# Mutating a nanobody against an ABM domain-containing protein

An arginine on a β-strand, positively charged and able to donate hydrogen bonds, marks this site on an ABM domain-containing protein from the PVC group. A helix and a loop lie alongside. Every structure and binding outcome here came from computation, not experiment.

Target: MIEIKTIAEFRVKGDQTEAFRSMLAGALVETRSFEGYKGVDIFEDQEKSVFYELSNWGSHSDYDRYLAWRTEQGIGDLLGPMLGGGFPEGFGVRKFEKADI

Starting nanobody: QVQLVESGGGLVQPGGSLRLSCAASGFTIFSNLVGWFRQDPGKEREFVAALLNLLRHTAYADSVKGRFTISRDNAKNTLYLQMNNPKPEDTAVYYCARSSYLGAKLREEDIDYWGQGTQVTVSS

The two are predicted to dock like this:
């Protein structure tokens, strides 16, 4: 299995950034306990109201299982009001395999 | 290695139906943003439909809404486009595509793998 990094972006409505921070902090408690989780760092572009979640996972399937679980728990309904364009329009993610250098 | 192989193209009558298939290998349809583009001779490729099954998301071009349905079979790792009530303007080469970006829109600039295409001709 190849370890991966994901870069997720959330385009948050300007008046929803504090609510989003609170929600994300709570959600990360569960994320840190999920099988295959290896780490997370959160970055914010305050001018554009965009949050970047950089996370490490043990494999593609570990991350895909995590994201499927979030979808089943209703993350789209939770995020929709907070994101510009709603969900999934205000969300996107790229996955990268660790290069062996 | 990643491959996308389309099949099911051909001649269809207006008002009939046709189903296109795209067999995928080297990745799973379920966890990727995939979909269909089409191209008329002498025109740019245009978006038709997208599926991001992991997030339960589909999208369609306005010109095909209500007539075409994107779907998949996870056991066969195959993407489908059901074309109901086709019109002469749907005549094109149809391409299956996978995006390198998982988001709401299937943009041509994000496509990292294309199929070879399958011709659909709607008789006039």

Numbering runs sequentially along each chain, not by an antibody scheme. Target residues are labelled as such, and all others are the nanobody's. Each trial modified the current lead, initially the starting design, and was compared with it.

Trial 1. F30S/S100T/R107P changed F30, which grazed target A68, S100, which hydrogen-bonded to target R94, and R107, which had no stable contact. Predicted binding was far weaker. No reliable complex emerged, leaving the cause open, though proline may have constrained CDR3.

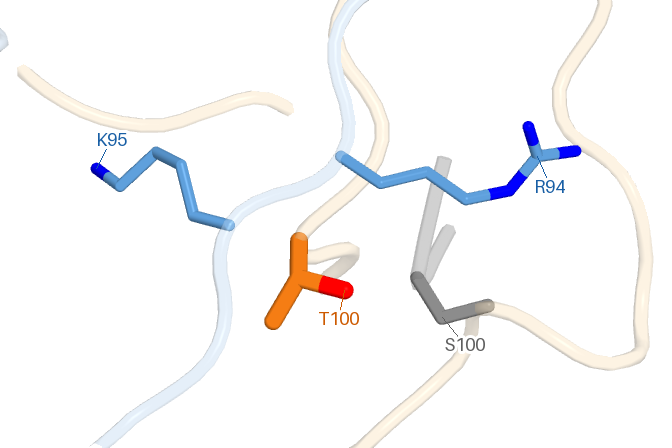
S100T near target R94 and K95, with the old side chain gray, the new one orange and target residues blue. Only one of the repeated predictions is pictured each time, with dashes for its possible hydrogen bonds; the text follows the consensus of the predictions, so the two can differ.

Trial 2. L54I/L55Y/R56N altered CDR2, where L54 lay against target helix residues D64, L67 and A68, L55 against target L67, F87 and F91, and R56 against target T71. The variant ranked worse. I54 kept only target L67, Y55 only target F87, and N56 nothing. New CDR1 hydrogen bonds to target D64 apparently could not offset the thinner hydrophobic packing.

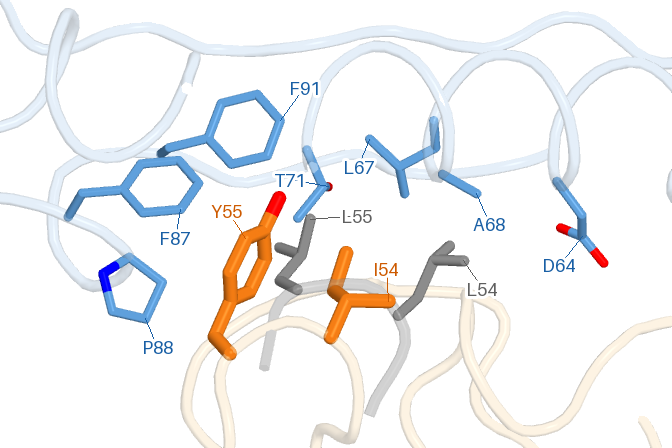
L55Y and L54I near target L67, F87 and F91.

Trial 3. L55G/Y101N/L102V replaced L55 and two CDR3 residues on the target strand: Y101, lying along target G92, V93 and R94, and L102, paired backbone to backbone with target V93. Predicted affinity decreased sharply. The complex could not be modelled confidently, plausibly because all three substitutions removed nonpolar surface.

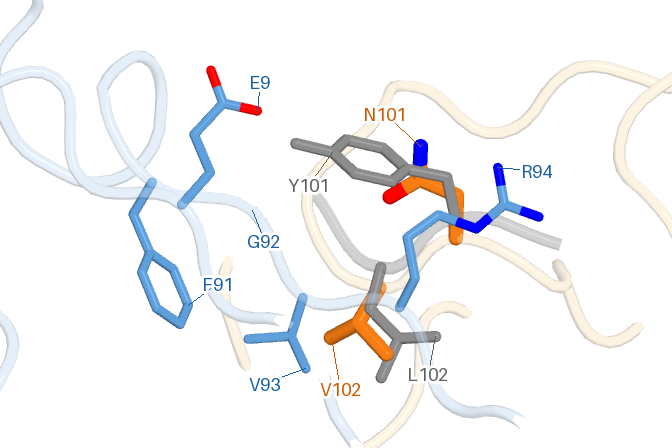
Y101N and L102V near target G92, V93 and R94.

Trial 4. N32Y/S100T/R107L changed target R94's partner S100 and two residues without lasting contacts. It was a better predicted binder and became the current lead. T100 kept the hydrogen bond, as its hydroxyl allows, Y32 brushed target H60 and K95, and L102 gained packing with target K95. Credit could not be divided, but S100T alone now seemed an unlikely cause of trial 1's result.

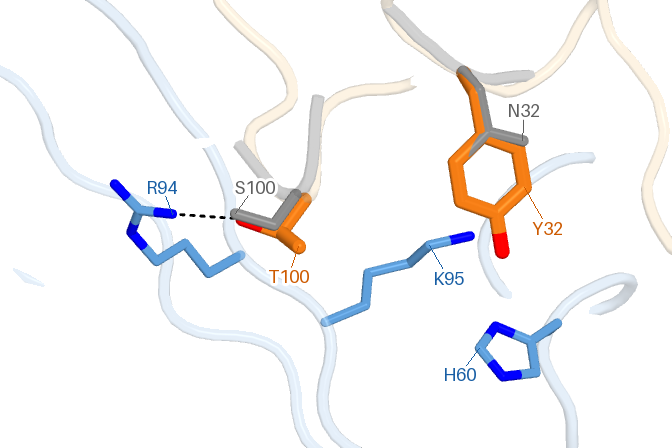
S100T and N32Y near target H60, R94 and K95.

Trial 5. I111V trimmed a CDR3 residue that did not engage the target. Predicted binding was essentially unchanged, and I111 stayed. Valine made no contact either, so the missing methyl group probably mattered little.

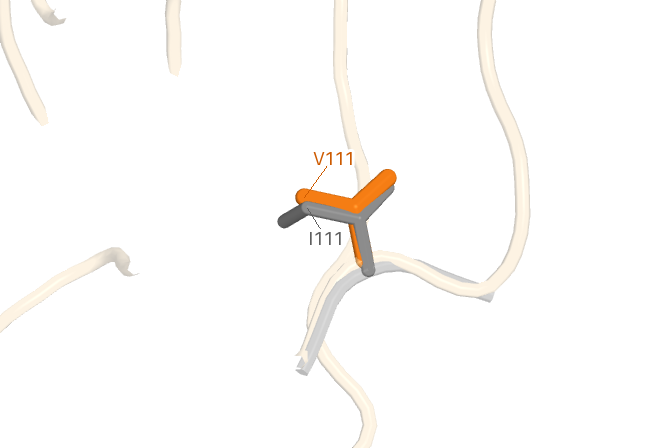
I111V, with no target residue close enough to draw.

Trial 6. L54T/L55E/L102I changed the leucines on the target's helix and hydrophobic patch, plus L102 on target V93 and K95. The variant ranked far worse. T54 only skimmed target T71, E55 retained just target F87, and I102 kept its backbone bond without the packing. Polar side chains probably suited the oily surface around target L67 poorly.

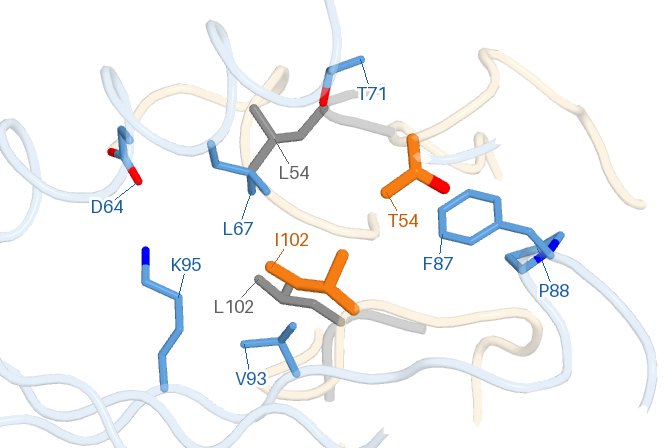
L102I and L54T near target L67, T71 and V93.

Trial 7. G103V added a side chain where CDR3 passed lightly over target F91 and G92. This was predicted to impair binding greatly. V103 met target F91 and formed a backbone bond with target V93, but the nanobody shifted, pulling L55 off target L67 and F91, and H57 off target P88. Valine's branch so near the backbone may not have fitted the original arrangement.

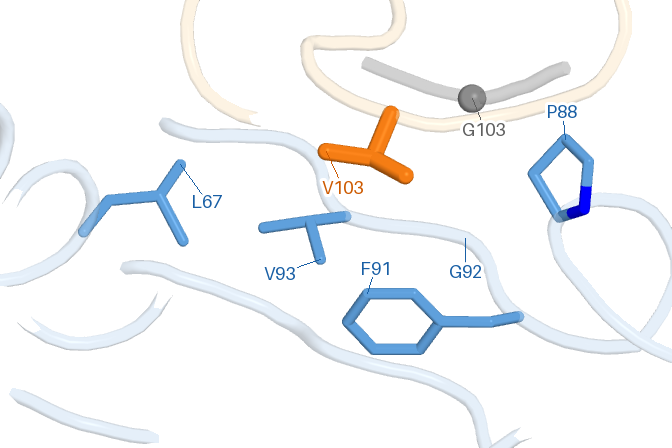
G103V near target F91, G92 and V93.

Trial 8. S31L/T100D/D110L changed S31, hydrogen-bonded to target D64, and both polar partners of target R94: T100 and the salt-bridging D110. Predicted affinity decreased steeply. No trustworthy pose was found. Leucine can supply neither a side-chain hydrogen bond nor a charge, and aspartate at 100 apparently did not compensate.

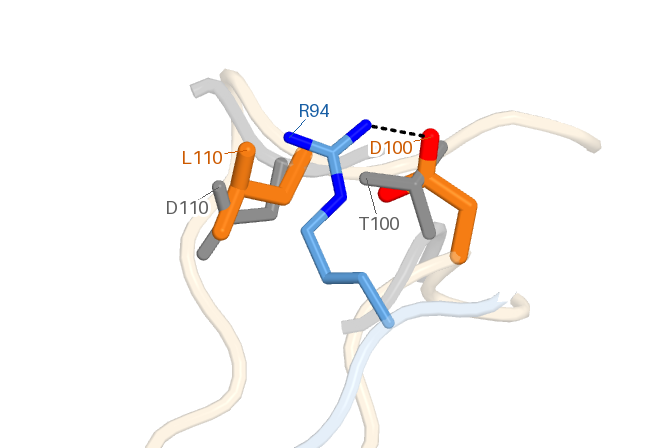
T100D and D110L near target R94.

Trial 9. S31G/L102M/G103F altered target D64's partner S31, the strand-pairing L102 and G103 beside target F91. The result was a much poorer predicted binder. Its placement was uncertain, so the lost hydroxyl and a bulky ring near the strand were only suspects.

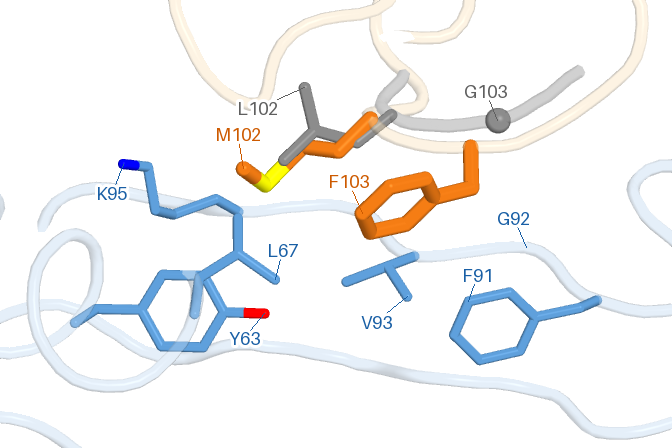
L102M and G103F near target F91, V93 and K95.

Trial 10. L55H/T100Y/Y101M replaced L55 in the hydrophobic patch, T100 at target R94, and Y101 against target G92 and R94. It ranked far worse. No dependable binding mode appeared. Histidine is more polar than leucine, and moving the aromatic ring one position may have spoiled the fit along the strand.

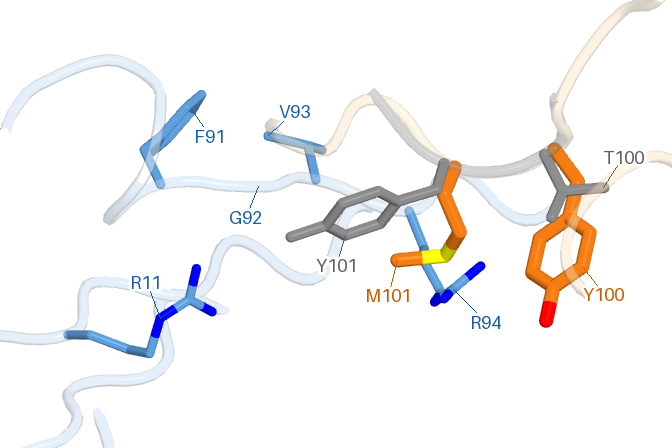
Y101M and T100Y, laid onto the earlier design's pose, near target G92 and R94.

Trial 11. F30N replaced a CDR1 phenylalanine that by now had no consistent contact. The mutation was predicted to improve binding and joined the current lead. N30 also stayed clear, but S31's backbone gained a hydrogen bond to target K95, while L54 left target A68. The benefit was probably indirect, through the shape of CDR1.

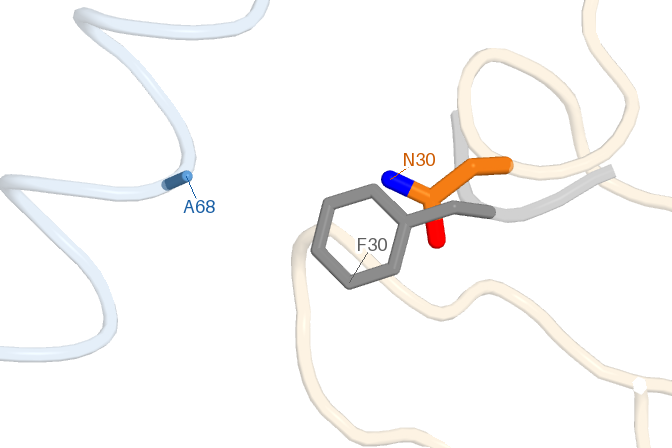
F30N near target A68.

Trial 12. S31M/L54T/T100A changed S31, bonded to target D64 and K95, L54 on the helix, and T100 at target R94. Predicted binding was much weaker. The model gave no credible complex, perhaps because two bonding hydroxyls and a hydrophobic contact were removed together.

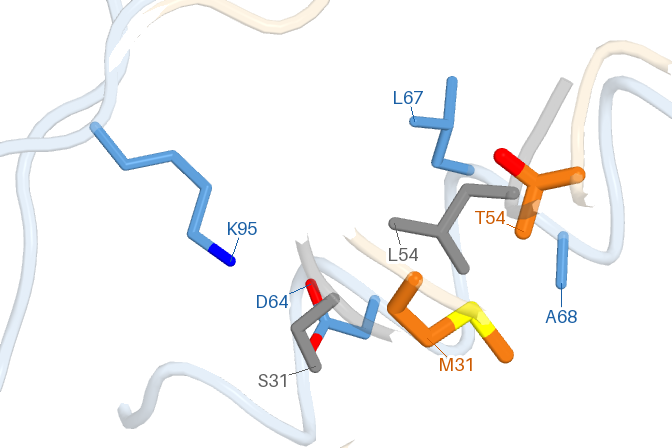
L54T and S31M near target D64, L67 and K95.

Trial 13. L55H/L102R/A104R replaced L55 in the patch, L102 on target V93 and K95, and A104 against target P88 and E89. Predicted affinity decreased markedly. The pose was unresolved. Long, charged arginines may have fitted badly where nonpolar residues had sat, particularly beside target K95.

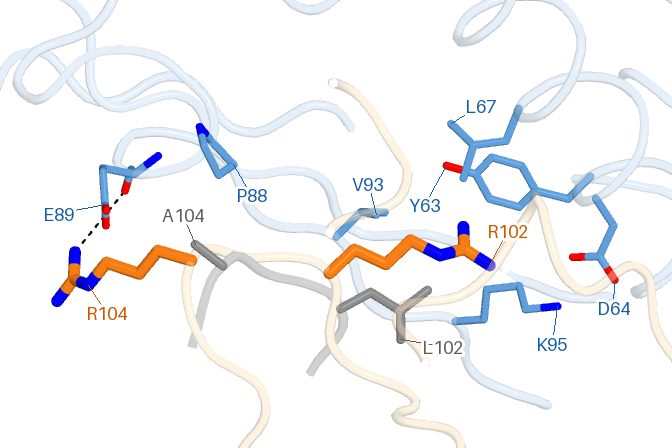
L102R and A104R near target P88, E89, V93 and K95.

Trial 14. L107P changed a CDR3 residue with no persistent target contact. The variant ranked worse. P107 made none either, and S31 lost its backbone bond to target K95. Proline may have distorted the loop, which would also fit trial 1.

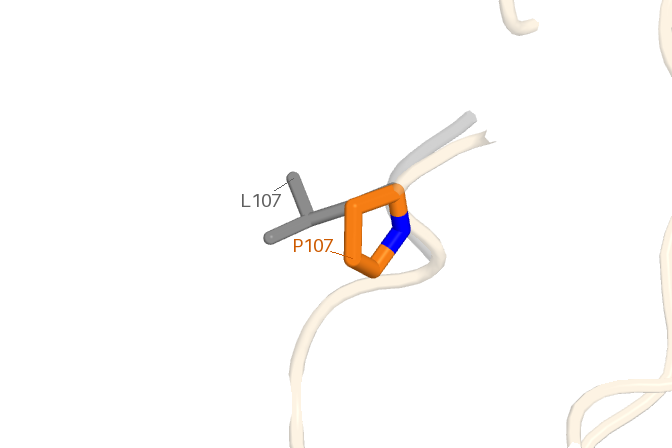
L107P, with no target residue near enough to show.

Trial 15. T28N/L52A/N53V changed three CDR1 and CDR2 residues, none in regular contact with the target. Predicted binding was stronger, and this became the current lead. The new residues stayed out of contact. L54 regained target A68, while L55 lost target F87 and L102 lost target K95. These shifts did not clearly explain the gain.

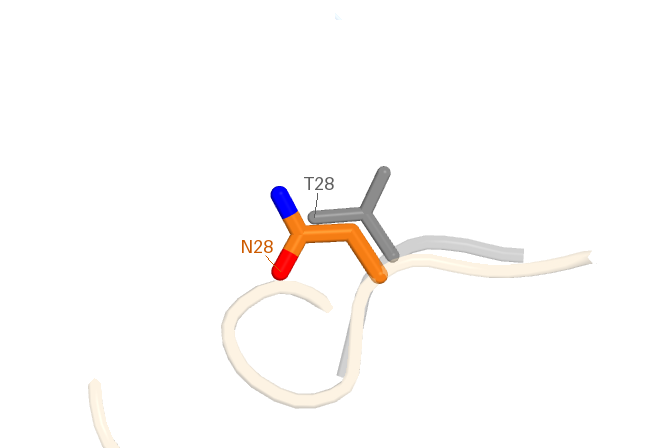
T28N, with no target residue within drawing range.

Trial 16. L102I/G103Q/D110N altered L102 on target V93, G103 near target F91 and G92, and D110's salt bridge to target R94. It ranked about the same and was not adopted. I102 kept the strand pairing and reached target K95, Q103 touched lightly, and N110 hydrogen-bonded to target R94. Added packing elsewhere may have offset the lost charge. Glutamine's tolerance suggested that shape, more than size alone, mattered at 103.

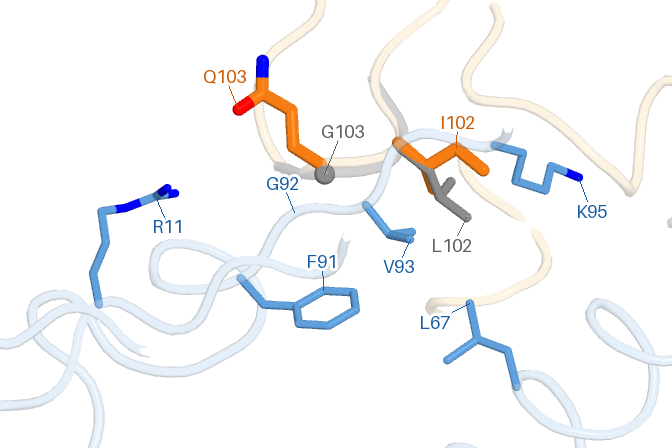
L102I and G103Q near target R11, F91, V93 and K95.

Trial 17. S31L/R56V/A104L changed S31 at target D64 and K95, R56 on target T71, and A104 on target P88 and E89. The mutations were predicted to impair binding severely. No convincing pose remained. Losing the serine hydroxyl or crowding the target loop could have contributed.

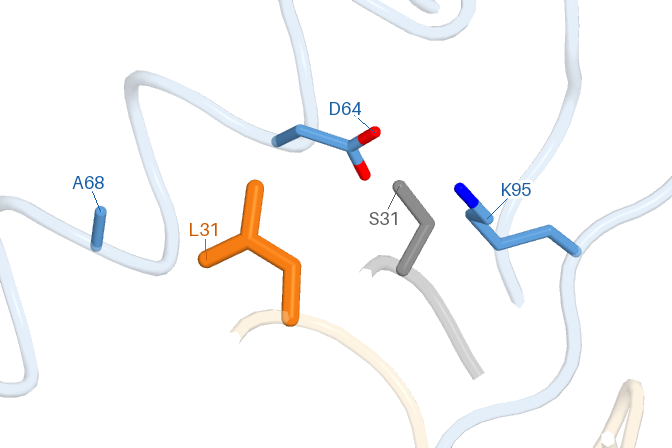
S31L near target D64, A68 and K95.

Trial 18. Y32W/L54K/Y101R replaced Y32, just reaching target H60, L54 on the helix, and Y101, which now also hydrogen-bonded to target E9 and R11. This was a far poorer predicted binder. W32 leaned on target K95 and K54 preserved leucine's contacts, but R101 lost tyrosine's hydrogen bonds and sat close to target R11 and R94. Despite a new bond to the backbone of target F91, repulsion between positive charges seemed the likeliest cause.

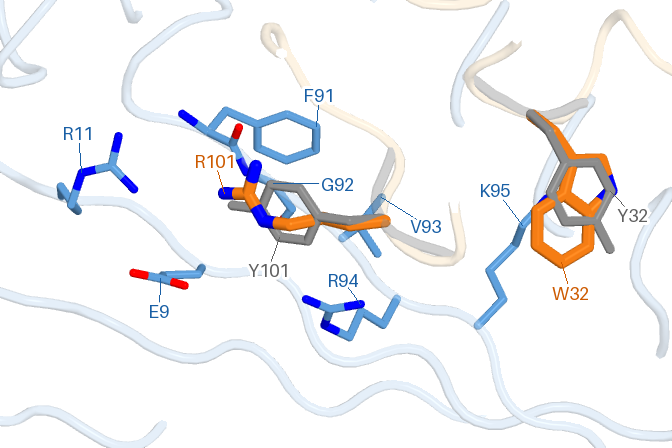
Y101R and Y32W near target E9, R11, R94 and K95.

Trial 19. S31N/L55I/Y101R changed S31 at target D64 and K95, L55 on target L67 and F91, and Y101 between the target arginines. Predicted binding was far weaker. N31 kept the bond to target D64 but not K95, and I55 moved to target F87 and P88. R101 again faced like charges, supporting repulsion as an explanation without isolating it.

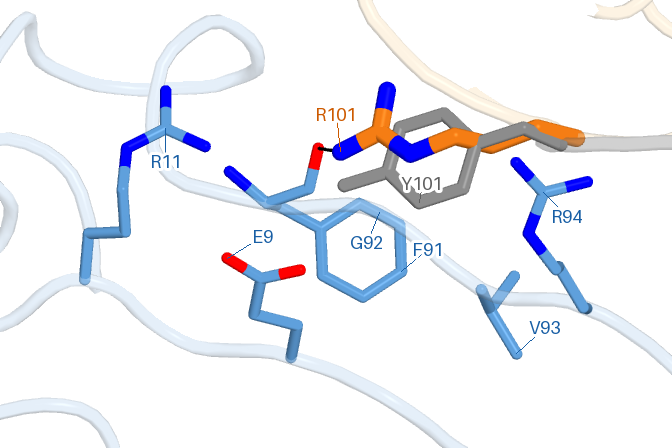
Y101R near target E9, R11 and R94.

The best design came from trial 15. It carried T28N/F30N/N32Y/L52A/N53V/S100T/R107L, ranked far better than the start, and had a confidently modelled interface.

Final nanobody: QVQLVESGGGLVQPGGSLRLSCAASGFNINSYLVGWFRQDPGKEREFVAALAVLLRHTAYADSVKGRFTISRDNAKNTLYLQMNNPKPEDTAVYYCARSTYLGAKLLEEDIDYWGQGTQVTVSS

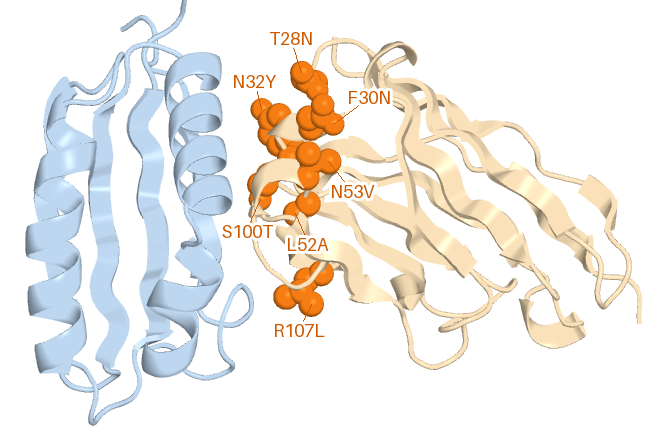
The final complex, with the target pale blue, the binder pale orange and side chains differing from the start as orange spheres.

Against this target, the predictions favor leucines at 54 and 55, covering target L67, A68 and F91, supported by R56 on target T71 and H57 on target P88. Along the strand, they favor tyrosine at 101 for target E9, R11 and R94, and leucine or perhaps isoleucine at 102, paired with target V93. Small hydroxyl residues suit 31 and 100, facing target D64 and R94. Target R94 also takes aspartate, or possibly asparagine, at 110, while A104 and K105 meet the target loop, the lysine through a salt bridge to target E89.

The predictions disfavor valine at 103 and proline at 107. Less certainly, because these came in combinations, they disfavor arginine at 101, polar replacements at 54 and 55, and bulk at 31 or 104. Predicted gains came from keeping the main contacts while changing the loop residues around them.